# Design review: a nanobody against Entamoeba PCNA

The target is Entamoeba proliferating cell nuclear antigen (PCNA): MSKFAFKNLEELKGIVQMIEKTNADYIPFVLDQDSLKIQMINSSTTVYFSVELKEELFHYLTCKERIQFSVPSQFFCNYILKTCQVSSELTVEIKKKKILFTTYKKGSPFTSGIPLTLCKSTIEFQQPKKKGDARITMKTIELIKSVKVVAGMDQPQISFKIHKNGKYEIIGSGNSIYQDSIQYFNEDGVLASVNLKETFNTSALLSFICVSPPLDYITILFYKSGPTYFQYHNALLDIVVVISKMRD

The starting nanobody is: QVQLVESGGGLVQAGDSLRLSCAASGLTSSNSVMGWFRQAPGREREFVASITWFGVKLYGTDSVKGRFAISRDNAKNTMYLQMNSLKPEDTAVYYCAASEHPKSMERLDYWGQGTQVTVSS

In silico complex, binder last:
Amino acid sequence: MSKFAFKNLEELKGIVQMIEKTNADYIPFVLDQDSLKIQMINSSTTVYFSVELKEELFHYLTCKERIQFSVPSQFFCNYILKTCQVSSELTVEIKKKKILFTTYKKGSPFTSGIPLTLCKSTIEFQQPKKKGDARITMKTIELIKSVKVVAGMDQPQISFKIHKNGKYEIIGSGNSIYQDSIQYFNEDGVLASVNLKETFNTSALLSFICVSPPLDYITILFYKSGPTYFQYHNALLDIVVVISKMRD
Amino acid sequence: QVQLVESGGGLVQAGDSLRLSCAASGLTSSNSVMGWFRQAPGREREFVASITWFGVKLYGTDSVKGRFAISRDNAKNTMYLQMNSLKPEDTAVYYCAASEHPKSMERLDYWGQGTQVTVSS
Repeated sequence: MSKFAFKNLEELKGIVQMIEKTNADYIPFVLDQDSLKIQMINSSTTVYFSVELKEELFHYLTCKERIQFSVPSQFFCNYILKTCQVSSELTVEIKKKKILFTTYKKGSPFTSGIPLTLCKSTIEFQQPKKKGDARITMKTIELIKSVKVVAGMDQPQISFKIHKNGKYEIIGSGNSIYQDSIQYFNEDGVLASVNLKETFNTSALLSFICVSPPLDYITILFYKSGPTYFQYHNALLDIVVVISKMRD
Repeated sequence: QVQLVESGGGLVQAGDSLRLSCAASGLTSSNSVMGWFRQAPGREREFVASITWFGVKLYGTDSVKGRFAISRDNAKNTMYLQMNSLKPEDTAVYYCAASEHPKSMERLDYWGQGTQVTVSS
């Protein structure tokens, strides 16, 4: 019998926003002995993300054997988590044919259940072992601010232009009325073996990177012939977001 | 225009392994998805596996999970399906499929001609 109880639901706020942006009807969960994972791809298959909720996020996490199951998005995000925001407690118990969610209102338990649905299809992802052709490490809040500047100018495209000397620029473009916006950076946290310019849909970064609350630092890995990896983690969770670049 | 050419099919015995290849031409999107489907006589076409350009893989039923492995070489624009521990029920025509701008990892726009895989007892 597998069960877990969250210590803190604040870490889920940004994750819920990411899930909602996928437009998926169901959330696939993977429960292991020491973590709970969510791995999803959006409907246009341009963004993949993986969230690992580590054992430290839970009062307890008991898992007899690895199980993959799905939960309706509306039930979890709009019903259960809204109830939990009032109580800040959530216990989940996986039984043979059902999953029970227990929340508390003024100390009194409230239990809701759904049928247990095991995942038939499985997503697999293997992160490249190479550290990228270019890498930027920066404060997450600064990246969020930069993306929001681009979005505030109604620029549909956002580009990272990275120079071998370690300087880089964040460029907003594509609006027919406004000139491109350019933000200049000269930071020690940049490694580049080549000059690169990679362009993304601004809305993709808004939806999947600009989650709240932000972690302290984010690492961005760029590949000449691969997608871009946005990685951030702390003691409670690891998040990897993989975003396809826009075509020239 | 996108063209897909399968190879590697044939006749094998139960327990054998077989590797299918699909060479793509005209597939240039970094958002592209490639995949494998199969159809046995008298049965509906079945999703086997698909893979995005950035290496996210989706496998269909549990019967292929753990026995089949999909992979993709973006430099060669070629997709592979490694099929291990083959069973007679794996006998089918295997189709390569792809989309430049897919809306799903399971519904793809372009199709190859298919390659026959026959697994005898």

Numbering is sequential along each chain, rather than by an antibody scheme. The site includes the target's I41–Y48 stretch, the strand around S121–E124, and a patch around P227 and V242. The binder's CDR2 runs along that strand and reaches the patch, while CDR1 and CDR3 approach target T45. All structures and outcomes here come from computation, not experiment.

## The CDR loops around target I41, T45 and E124

Round 1 changes M to E at binder position 105, and the predicted verdict is strongly destabilizing for binding. M105 rests against target I41, whereas the variant has no reliable placement. A carboxylate is probably a poor partner for that hydrocarbon side chain.

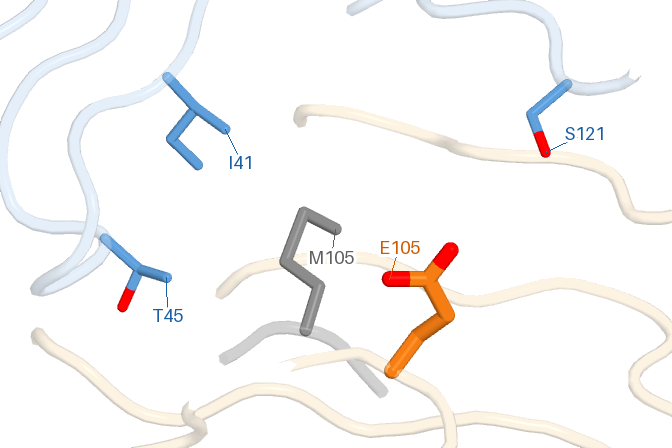
M to E at position 105 near target I41, T45 and S121, with the old side chain gray, the new one orange and target residues blue. Dashes in these pictures mark polar contacts in a single prediction; the description keeps to bonds found in a majority of the models.

Round 2 changes K to T at position 57, and the binder is predicted to bind less well. K57 lies against target E124 and shares a backbone hydrogen bond with it; with threonine, the pose becomes uncertain. Threonine could make the same bond, so lysine's length or positive charge may be what matters.

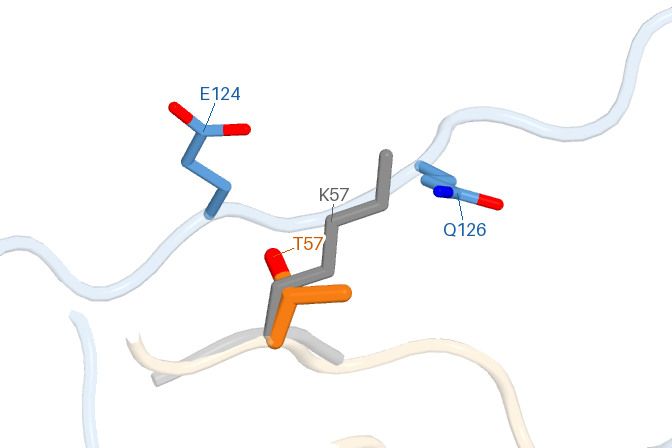
K to T at position 57, with target E124 and Q126.

Round 3 combines S to A at position 30 with V to A at position 33, giving predicted binding on par with the current lead. S30 hydrogen-bonds to the backbone of target K245, and V33 touches target T45. Neither alanine keeps a steady contact, suggesting that these interactions contribute little. The starting design remains the lead.

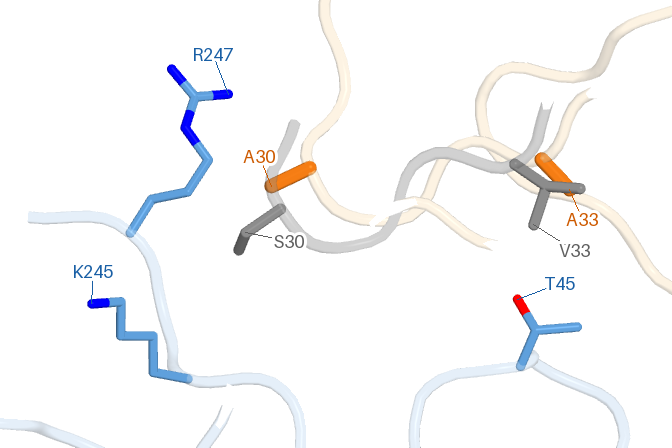
S to A at position 30 and V to A at position 33, with target T45, K245 and R247.

In round 4, with P to E at position 102, the modelled hold on the target loosens sharply. P102 sits against target T45, and the variant finds no dependable pose. The proline ring may both supply a nonpolar surface and fix the shape of CDR3.

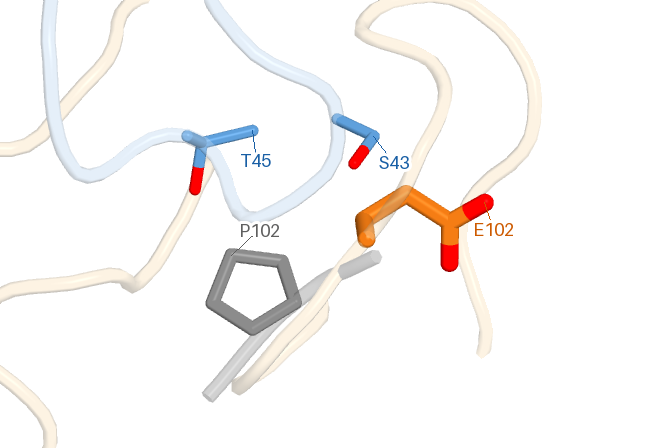
P to E at position 102, with target S43 and T45.

Round 5 introduces L to T at position 58 and brings a steep decline in predicted binding. L58 contacts target S121, but the threonine variant cannot be placed with confidence. A shorter, more polar side chain may cover this strand too poorly.

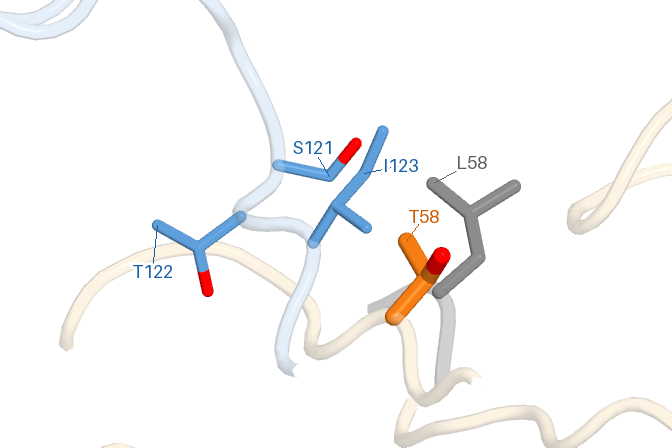
L to T at position 58, with target S121, T122 and I123.

Round 6 pairs K to Q at position 57 with S to R at position 104, and is computed to destabilize binding severely. Originally, K57 pairs with target E124 while S104 grazes target S43 and T45. The variant's pose is unresolved, and the lost charge at 57 cannot be separated from the added bulk and charge at 104.

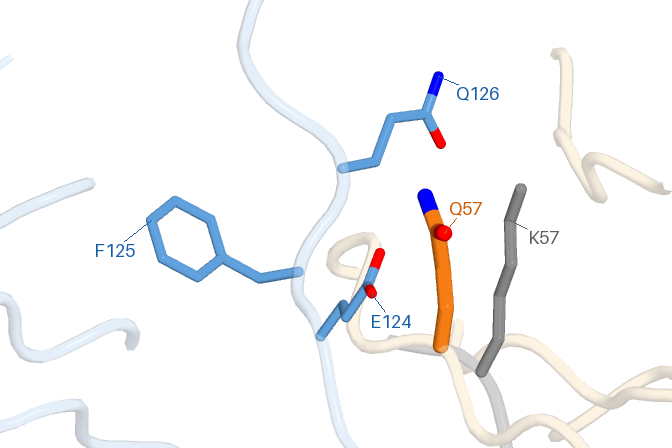
K to Q at position 57, with target E124, F125 and Q126.

## CDR2 near target P227 and E124

Round 7 changes W to S at position 53, and the binder is expected to bind better. W53 lies on target G226 and P227, while serine makes no lasting contact. Binder T28 also loses its backbone hydrogen bond to target R247. These losses do not explain the gain, though removing a bulky ring may let the loop settle. This variant becomes the current lead.

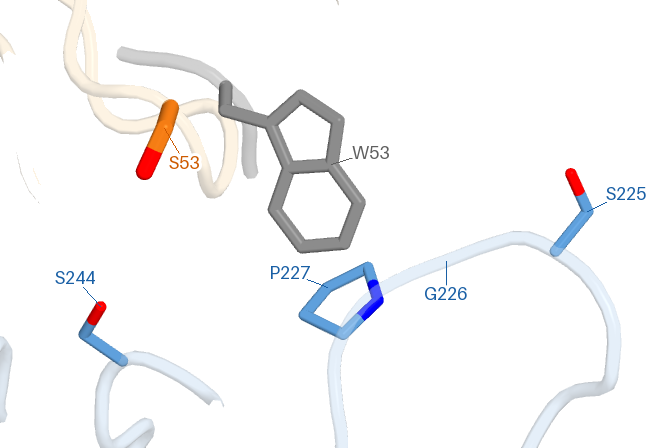
W to S at position 53, with target S225, G226, P227 and S244.

Round 8 changes G to L at position 55, and likely binds about as well as the current lead. Glycine skims target E124 and F125, and leucine only brushes target P227; binder K65 also loses contact with target T122. There seems to be room here but little to grip. The edit is not kept.

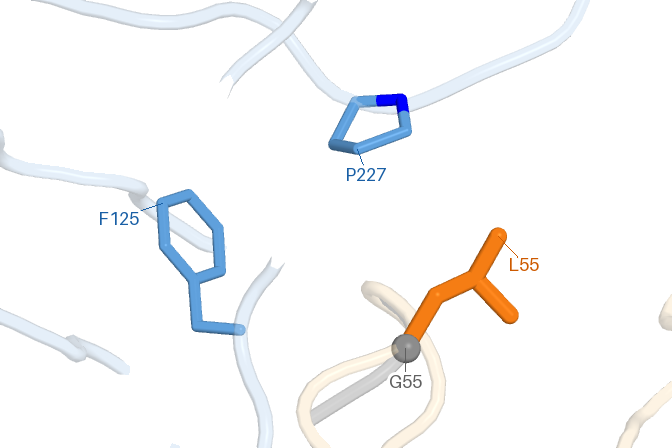
G to L at position 55, with target F125 and P227.

In round 9, with K to T at position 57 and R to Y at position 107, the predicted hold weakens greatly. K57 pairs with target E124, R107 has no steady target contact, and the variant has no trustworthy pose. The result echoes round 2, but the lead has since changed, so the larger drop cannot be assigned to tyrosine.

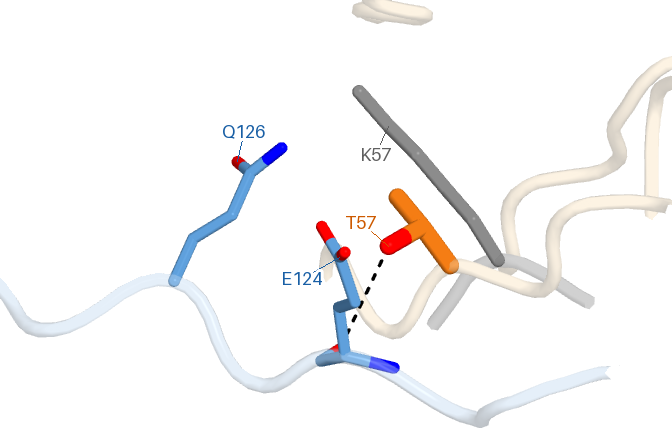
K to T at position 57, with target E124 and Q126.

## CDR3 and the target's S43 loop

Round 10 introduces K to W at position 103, and predicted binding falls steeply. K103 only glances off target S43, yet tryptophan leaves the complex poorly defined. That light contact explains little; a rigid ring may crowd the loop where flexible lysine can turn toward solvent.

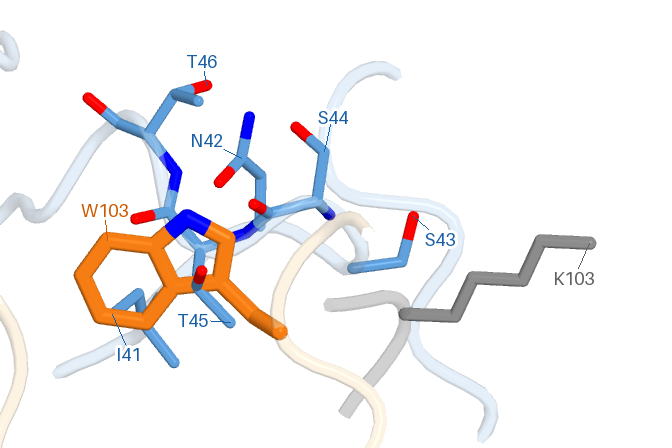
K to W at position 103, with the variant overlaid on the earlier pose beside target I41, N42, S43, S44, T45 and T46.

Round 11 combines S to G at position 104 with L to F at position 108, and the computed effect on binding is stabilizing. In the current lead, S104 has a backbone hydrogen bond to target S43, which glycine retains. Neither residue at 108 steadily touches the target. The contacts leave the gain unexplained, and neither edit can take sole credit. Both enter the current lead.

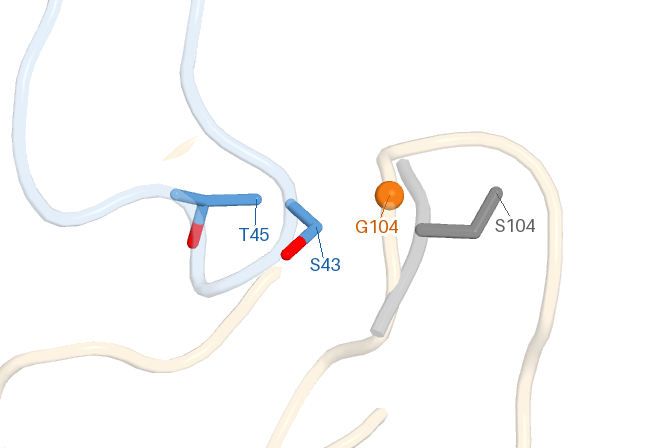
S to G at position 104, with target S43 and T45.

Round 12 changes P to Q at position 102, and the binder is predicted to bind far worse. Proline's contact with target T45 gives way to a glutamine contact with target S44. Since neutral glutamine fares badly just as glutamate does, the likely problem is losing proline's shape and rigidity, rather than charge alone.

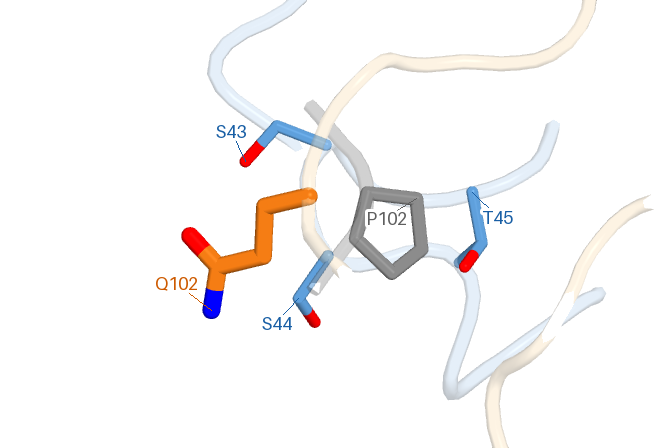
P to Q at position 102, with target S43, S44 and T45.

## CDR2 along the target strand and beside Y48

Round 13 pairs L to Q at position 58 with Y to P at position 59, likely making a much poorer binder than the current lead. L58 now contacts target S121 and I123, while Y59 rests on target E124 and pairs its backbone with target T122. No convincing pose emerges for the variant. Proline lacks the backbone NH used in strand pairing and glutamine adds polarity, so either could be responsible.

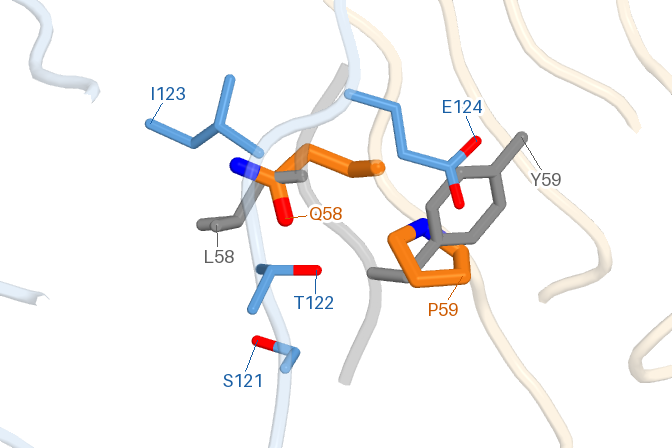
Y to P at position 59 and L to Q at position 58, with target S121, T122, I123 and E124.

In round 14, with L to F at position 58, the modelled hold loosens. Where leucine touches target S121 and I123, phenylalanine reaches target I41, Y48, I123, E124 and F125, and the binder shifts. Binder F47 gains target I123, and binder F54 gains target V47 and Y48 but loses P227. Binder V33 and V56 lose target T45 and I41, respectively. The larger ring appears to win contacts at the expense of the overall fit.

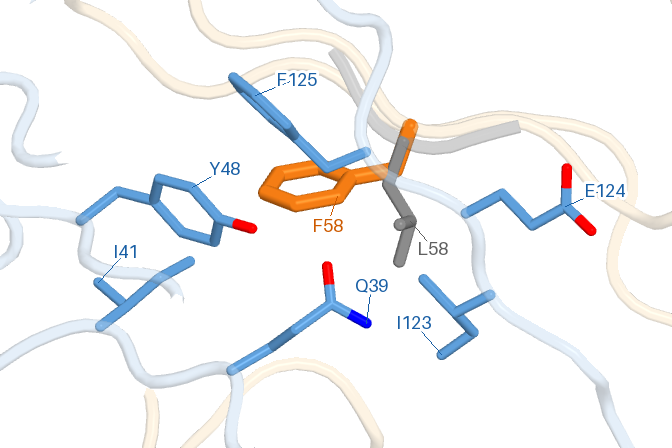
L to F at position 58, with the old binder overlaid on the new pose beside target Q39, I41, Y48, I123, E124 and F125.

Round 15 introduces F to K at position 54, and the result is a large decline in predicted binding. F54 nestles among target T45, T46, P227 and V242, while the lysine variant has no well-defined position on the target. This largely nonpolar pocket probably favors a ring over a buried charge.

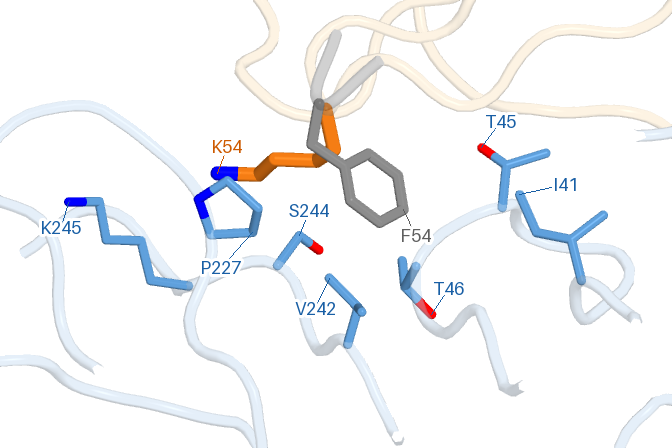
F to K at position 54, with the variant overlaid on the earlier pose beside target I41, T45, T46, P227, V242, S244 and K245.

Round 16 changes F to W at position 54, and the predicted effect on binding is stabilizing. Tryptophan keeps phenylalanine's contacts with target T46, P227 and V242, adds V47, Y48, F125 and S244, and hydrogen-bonds to the backbone of T45. Binder N31 gains a hydrogen bond to target T45, and binder T61 pairs its backbone with target K120. The indole seems to fill the pocket more fully while offering an NH that phenylalanine lacks. The edit is kept.

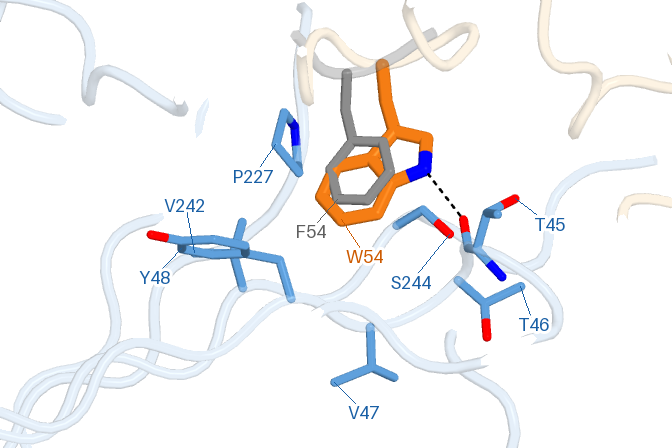
F to W at position 54, with target T45, T46, V47, Y48, P227, V242 and S244.

## The whole interface

The best design overall carries S53, W54, G104 and F108. It has a confidently modelled interface and is predicted to bind far better than the start.

Its sequence is: QVQLVESGGGLVQAGDSLRLSCAASGLTSSNSVMGWFRQAPGREREFVASITSWGVKLYGTDSVKGRFAISRDNAKNTMYLQMNSLKPEDTAVYYCAASEHPKGMERFDYWGQGTQVTVSS

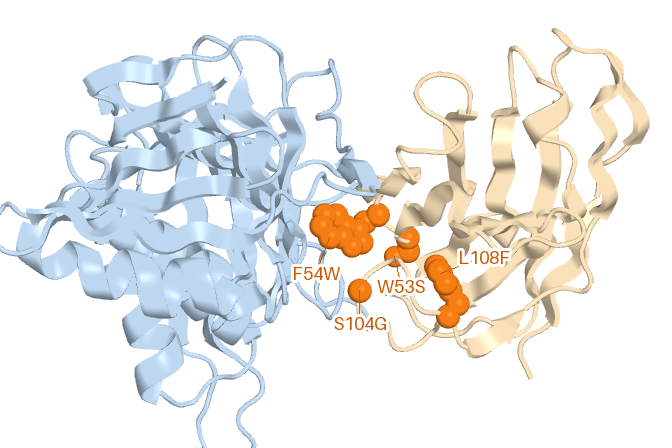
The final complex, with the target pale blue, the binder pale orange and side chains that differ from the start as orange spheres.

The predictions favor a large aromatic at binder position 54, preferably tryptophan, in the pocket lined by target T46, Y48, F125, P227 and V242, with a small serine next door at 53. Binder V56 extends the nonpolar contact to target I41 and I123. Along the strand, they favor backbone pairing of binder K57, Y59 and T61 with target E124, T122 and K120, keeping lysine at 57 and a medium-sized leucine at 58.

In CDR3, they favor P102 against target T45, lysine at 103, nonpolar M105 against target I41, and G104 together with F108. Positions 30, 33 and 55 appear more forgiving. The changes they disfavor are a charge at 54 or 105, a polar replacement for P102, threonine at 57, tryptophan at 103, and either a polar or a bulkier side chain at 58.